Reading a charged groove: a helical minibinder on a SPOR domain

A surface that mixes exposed arginines, scattered acids and a broad aromatic ring poses a hard problem in recognition. Each charge needs a suitable partner, and the ring needs close packing without crowding the polar groups around it. The target here is a SPOR domain-containing protein from Alphaproteobacteria, of a family known for binding septal peptidoglycan in bacteria. The structures and the outcomes alike are computed: what is given for each variant is a predicted shift in binding, and none was measured.

Target sequence: MAHPSRHWVQVATGRDLDALKFDWRRLTRRVPDLLGKQKPHVASWGRATRLLAGPFRNEGDARDLASALRAEGLDSFTFTSGDGEEVSEL

The binder is a 94-residue helical minibinder.

Starting binder sequence: HLEEVDPKALKEFFFGFLAEFQKIYLNFHREYEKNGESGEIKREFDKSMQRLLNKFADKANKLGLEPEFDEFLRAFFQNGNFNFEKFFKKLLQQ

Computed backbone of the complex, before any changes:
Amino acid sequence: MAHPSRHWVQVATGRDLDALKFDWRRLTRRVPDLLGKQKPHVASWGRATRLLAGPFRNEGDARDLASALRAEGLDSFTFTSGDGEEVSEL
Amino acid sequence: HLEEVDPKALKEFFFGFLAEFQKIYLNFHREYEKNGESGEIKREFDKSMQRLLNKFADKANKLGLEPEFDEFLRAFFQNGNFNFEKFFKKLLQQ
Repeated sequence: MAHPSRHWVQVATGRDLDALKFDWRRLTRRVPDLLGKQKPHVASWGRATRLLAGPFRNEGDARDLASALRAEGLDSFTFTSGDGEEVSEL
Repeated sequence: HLEEVDPKALKEFFFGFLAEFQKIYLNFHREYEKNGESGEIKREFDKSMQRLLNKFADKANKLGLEPEFDEFLRAFFQNGNFNFEKFFKKLLQQ
């Protein structure tokens, strides 16, 4: 399977990939210690698009990042992709 | 563009989304408190959200509000202190 199940943190939701690229740059400038080592990824959420930090092998690590982002006032939550669910680098 | 849309209809669109989201979130939270974290509970939340997002994407298309819905989604899902009245005022002034 080219897309194994992995854990992520969803940091934004939208429909326009260029807008999400802008959001990623804004988020990394705001919280460089939390997101500066991460690369942006995207996956479908119905007719919307998830902006994802990750992947994490351990769901706990994703949960820790989501909690740290919430402490900075950034609403975020964990997402676990299923086997075969496409997640692409943005 | 927005000058041609009834402000009451615009508010009803976004309040409709927020009301349905609140129901989904409260159901998720209730299940989480009862059963703890599980893949099944998260997957049900995710599926309910997919239906909501699809429904309102279709509504946005019919009302000509797709850019406004995109801006809302980006603001709503990023901001733990989201304030609808502030968002709505900004939108009407664009």

Binder helix 2 crossed target Trp45, with Asp46, Met49, Gln50 and Leu53 all touching the ring. Its Lys42 paired with target Glu59, and its Asn54 hydrogen-bonded to the backbone of target Arg47. On binder helix 3, Arg74 formed a salt bridge with target Asp23, while Leu73 packed against target Arg15 and Phe77 against Thr13 and Trp45. This design was the first template.

The first variant carried Q50K + N54Q + A57Q, all on helix 2. It was predicted to bind far worse, and the template was kept. Gln50 had packed on target Trp45 and Gly46, Asn54 had bonded to the Arg47 backbone, and Ala57 had rested on Arg47. The model no longer placed the binder with confidence. Longer side chains at 54 and 57 may have crowded Arg47, but the three mutations were not separated.

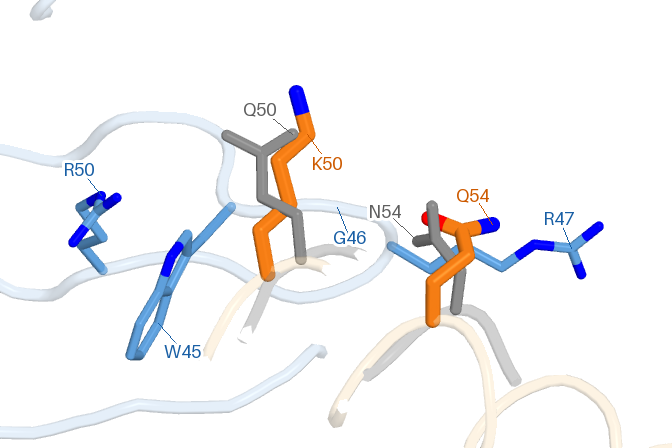
Q50K and N54Q beside target Trp45, Gly46, Arg47 and Arg50, with old side chains in gray, new ones in orange and target residues in blue. These views use one predicted model apiece and draw its polar contacts as dashes; the text counts only contacts that most of the models share.

D46W + F76R paired a helix 2 mutation with one on helix 3. The modelled interaction became far weaker, so the template stood. Asp46 had hydrogen-bonded to target Trp45 and formed a salt bridge with Arg50; Phe76 had only grazed Asp75. No reliable arrangement replaced these contacts. Trp is bulky and uncharged, so it probably could not stand in for Asp46, though F76R may have contributed.

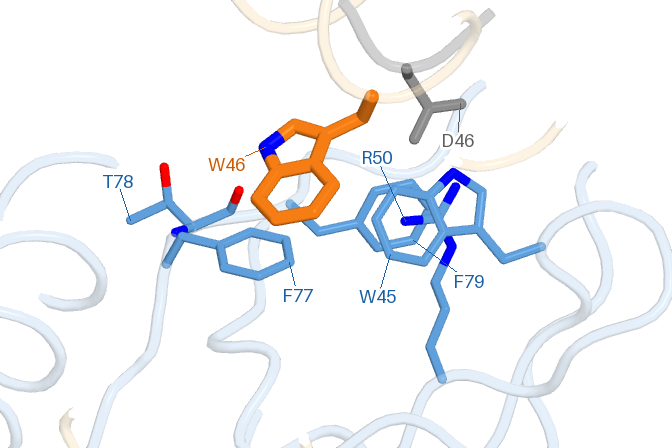
D46W laid onto the earlier design's pose, near target Trp45, Arg50, Phe77, Thr78 and Phe79.

Next came L53F + R74E, and the calculation strongly disfavored the pair; neither mutation was kept. Leu53 had packed on target Trp45 and Ala48. Arg74 had packed on Ala19 and paired with Asp23, beside a backbone link to Thr13. The predicted binding mode became uncertain. Glu at 74 would put a negative charge where Arg had met an acid, a likely source of repulsion, but the effect of L53F cannot be subtracted.

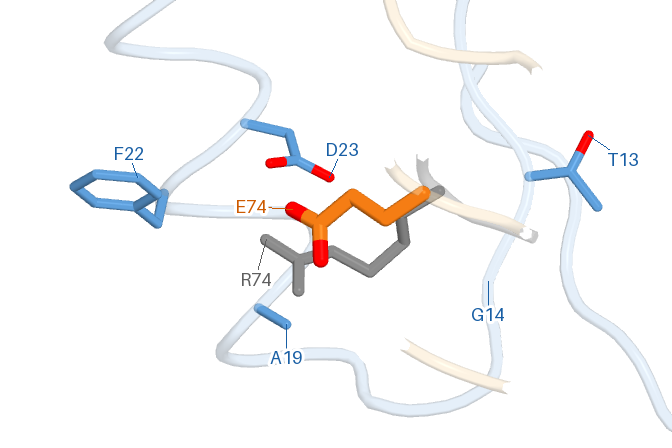
R74E laid onto the earlier design's pose, with target Thr13, Gly14, Ala19, Phe22 and Asp23.

F76A tested helix 3 position 76 alone. It ranked worse, and Phe76 was retained. Both the original Phe and the new Ala made only marginal contact with target Asp75, so the listed contacts do not explain the loss.

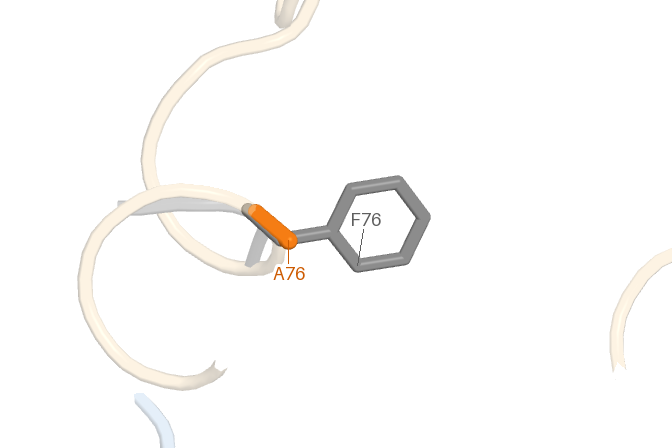
F76A on binder helix 3, where no target residue lies close enough to be drawn.

The variant N54E + E66F + R74F changed one residue on helix 2 and two on helix 3. Its modelled interface deteriorated severely, and the template was unchanged. Asn54 had held the Arg47 backbone, Glu66 had lightly touched Arg15, and Arg74 had paired with Asp23. The binder's position could no longer be assigned with confidence. Phe at 74 has no charge to offer Asp23, which may be part of the cost; the shares of the three mutations remain unknown.

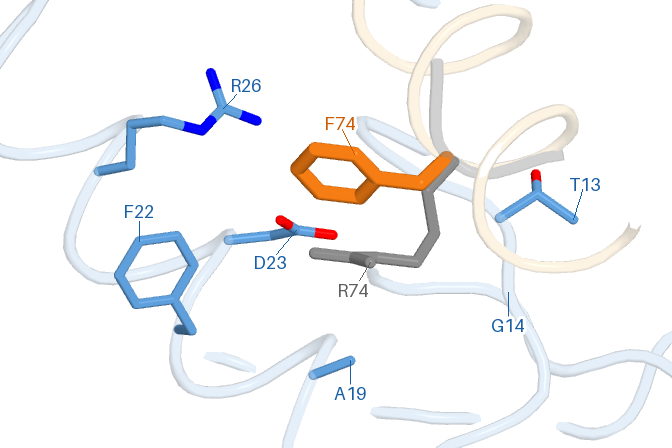
R74F laid onto the earlier design's pose, around target Thr13, Gly14, Ala19, Phe22, Asp23 and Arg26.

E37Y + R74L + N79S spanned a loop, helix 3 and the loop after it. This variant was predicted to bind far worse and was set aside. Glu37 had paired with target Arg63, although it also sat near the like-charged Glu59. Arg74 had held Asp23, and Asn79 had made slight contact with Gly73 and Asp75. The model gave no dependable pose. Tyr37 and Leu74 both lack the charges they replaced, a plausible but unisolated reason.

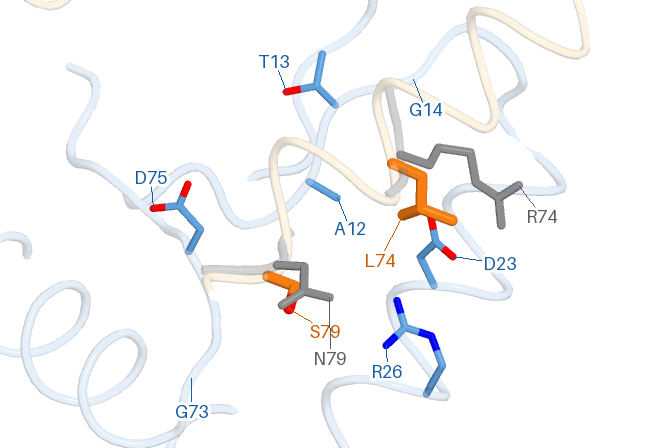
R74L and N79S laid onto the earlier design's pose, near target Ala12, Thr13, Gly14, Asp23, Arg26, Gly73 and Asp75.

G80R altered the loop that follows helix 3. It was predicted to bind better and became the new template. Gly80 had merely brushed target Gly73 and Asp75. Arg80 hydrogen-bonded to the backbone of Arg70 and packed on Gly73, Leu74 and Asp75. The likely advantage is reach: a long, polar side chain occupied a surface that glycine left largely uncovered.

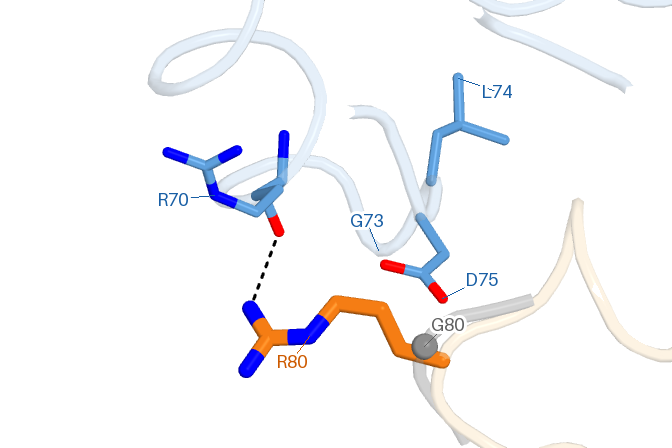
G80R beside target Arg70, Gly73, Leu74 and Asp75.

With Arg80 in place, K42H changed a helix 2 residue. The modelled interaction grew far weaker, and Lys42 stayed. Lys42 had hydrogen-bonded to target Thr78; His42 held no lasting contact, and Arg80 also lost its bond to the Arg70 backbone. His is shorter than Lys and often uncharged, so it may have been a poor substitute near Thr78 and the acidic Glu59.

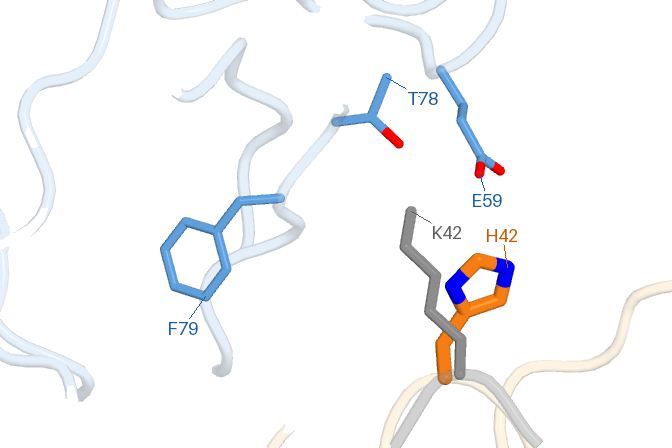
K42H near target Glu59, Thr78 and Phe79.

E37R + L73Q + F76M combined a loop mutation with two on helix 3. It ranked far worse, leaving the template as it was. Glu37 had lain near target Glu59, Leu73 had packed on Arg15, and Phe76 had hardly met Asp75. No trustworthy placement emerged. Opposite charge near Glu59 might look attractive, yet Arg37 brought no predicted gain in this company. The contacts do not show which mutation did the damage.

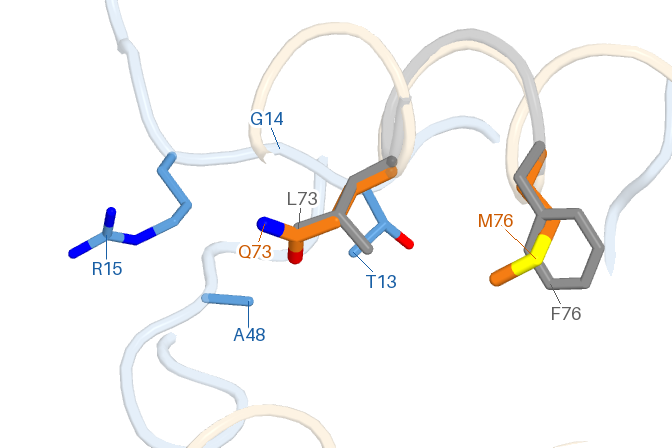
L73Q and F76M laid onto the earlier design's pose, with target Thr13, Gly14, Arg15 and Ala48.

Q78Y stood alone, near the end of helix 3. The calculation disfavored it heavily, and Gln78 remained in the template. Gln78 had hydrogen-bonded to target Asp23 and Arg26 and shared a backbone bond with Asp75. With Tyr there, the modelled complex lost its definition. The larger aromatic side chain probably fitted this polar corner poorly.

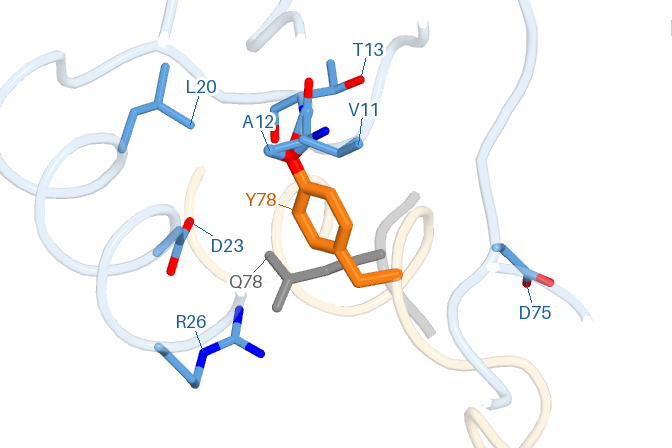
Q78Y near target Val11, Ala12, Thr13, Leu20, Asp23, Arg26 and Asp75.

D58Y, another single mutation, lay on helix 2. Its modelled interface deteriorated greatly, and Asp58 was kept. Asp58 had formed a salt bridge with target Arg47. Tyr carries no matching negative charge, and the variant had no confident bound arrangement. Loss of that charge pairing is the simplest inference.

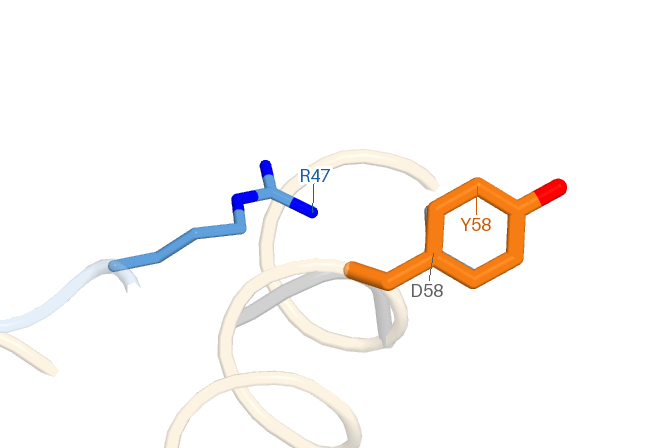
D58Y laid onto the earlier design's pose, facing target Arg47.

N61D introduced an acid one helical turn further along. It was predicted to bind far better, and joined G80R in the template. Asn61 had made no steady contact with the target, whereas Asp61 formed salt bridges with both Arg15 and Arg47. The new negative charge probably suited this arginine pair. The close approach of Glu37 to target Glu59 also disappeared.

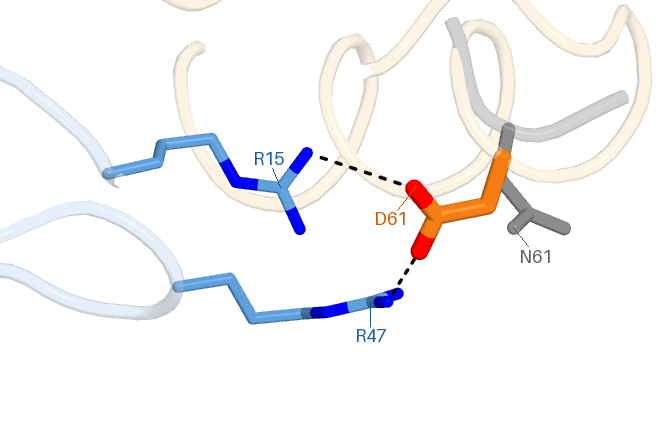
N61D facing target Arg15 and Arg47.

L53F + L73Y + R74I returned to the packing residues of helices 2 and 3. This variant ranked far worse, so none of its mutations was adopted. Leu53 had covered target Trp45 and Ala48, Leu73 had packed on Arg15, and Arg74 had paired with Asp23. The predicted pose dissolved into uncertainty. Ile74 could not preserve the Arg charge, a probable handicap, but the two aromatic replacements may also have mattered.

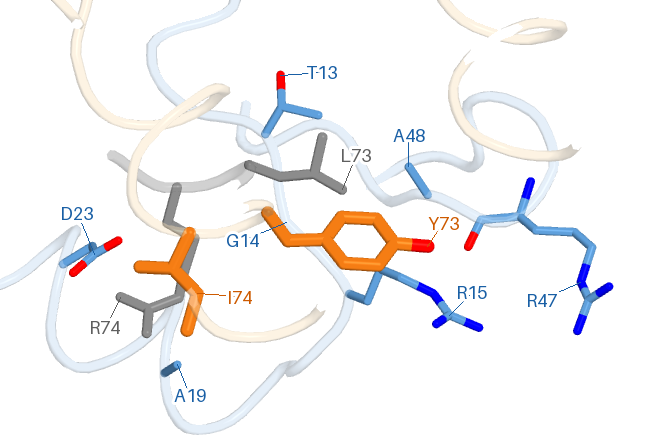
L73Y and R74I laid onto the earlier design's pose, near target Thr13, Gly14, Arg15, Ala19, Asp23, Arg47 and Ala48.

F17A + Q78T joined a helix 1 mutation to one on helix 3. Together they were predicted to bind better, and both entered the template. Position 17 made no steady contact before or after. Thr78 gave up the side-chain bonds to target Asp23 and Arg26 but kept the backbone bond with Asp75. Elsewhere, binder Tyr25 packed on Asp75, Glu37 bonded to Thr78, and Phe45 packed on Trp45. These gains may explain the result, without showing which mutation produced them.

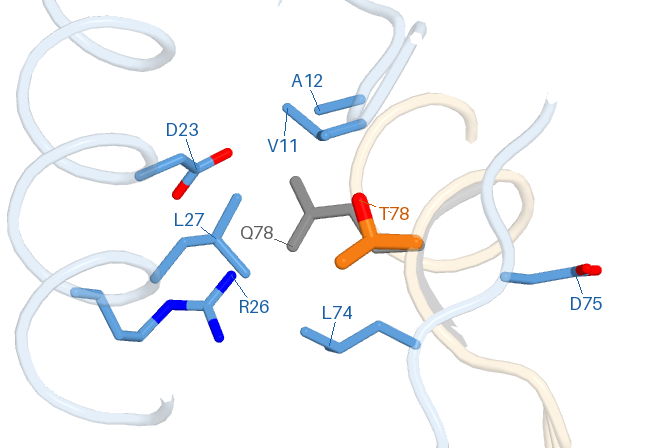
Q78T near target Val11, Ala12, Asp23, Arg26, Leu27, Leu74 and Asp75.

Y25K + D46S + Q50K changed one residue on helix 1 and two on helix 2. The set was favored by the calculation, and all three mutations were carried forward. Tyr25 had packed on and hydrogen-bonded to target Asp75; Lys25 formed a salt bridge with it. Ser46 lost Asp46's salt bridge to Arg50 but kept hydrogen bonds to Trp45 and Arg50. Lys50 still packed on Trp45 and Gly46. The new charge pairing at Asp75 may have helped, though the gain belongs to the set.

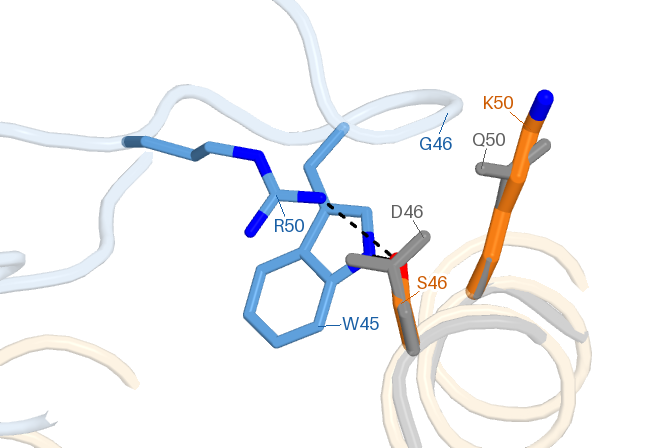
D46S and Q50K around target Trp45, Gly46 and Arg50.

E33A removed an acid from helix 1. The predicted binding was essentially unchanged, and the template kept Glu33. Neither side chain made steady contact with the target, which fits the neutral result.

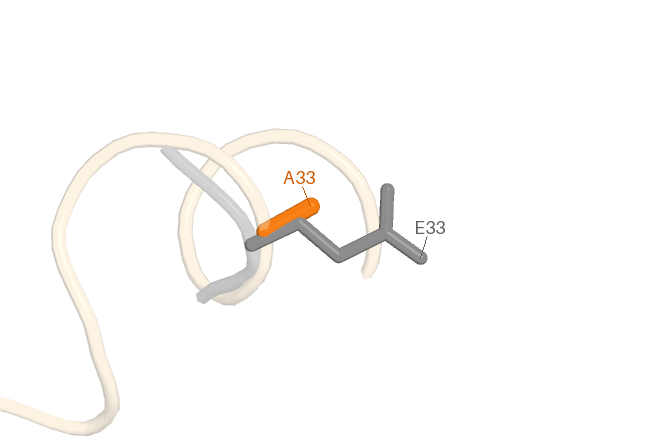
E33A on binder helix 1, with no target residue close enough to be drawn.

The best design overall was therefore the template carrying F17A + Y25K + D46S + Q50K + N61D + Q78T + G80R. It ranked far better than the starting design, with a confidently modelled interface.

Final binder sequence: HLEEVDPKALKEFFFGALAEFQKIKLNFHREYEKNGESGEIKREFSKSMKRLLNKFADKADKLGLEPEFDEFLRAFFTNRNFNFEKFFKKLLQQ

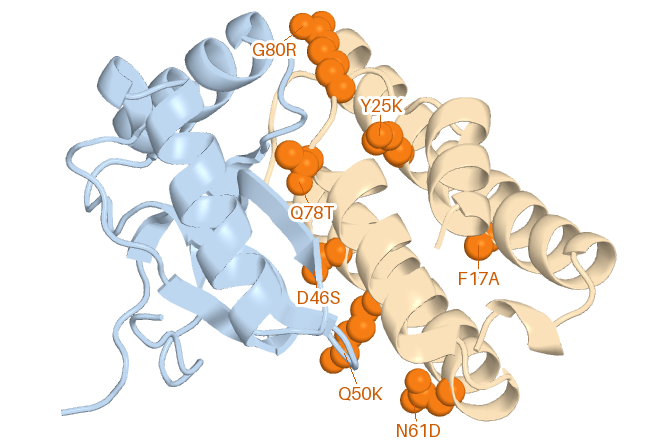
The whole final complex, with the target in pale blue, the binder in pale orange and the side chains that differ from the start as orange spheres.

The predictions favor a binder that answers this target's charges one by one. Acids at 58 and 61 suit target Arg47, with Asp61 also reaching Arg15; the single mutations D58Y and N61D support this most directly. Lys at 42 suits the region of Glu59 and Thr78, and Arg at 80 covers the surface around Gly73 and Asp75. Lys25 offers Asp75 a positive partner, but its benefit was seen only alongside other mutations.

Trp45 wants a packed surface, supplied in the final model by Phe45, Met49, Lys50, Leu53 and Phe77, with a small polar residue at 46 beside it. Trp at 46 failed in a pair, while Ser was accepted within a favorable set. Lys50 appeared in both a failed and a successful combination, so it is tolerated in the right setting rather than proven helpful.

Arg74 is best kept opposite Asp23: Glu, Phe, Leu and Ile all coincided with large predicted losses, though always with companions. Leu53 and Leu73 merit similar caution for the same reason. At 78, bulky Tyr is best avoided, while small Thr can be accommodated. Phe76 should also stay, even though its contacts do not reveal why.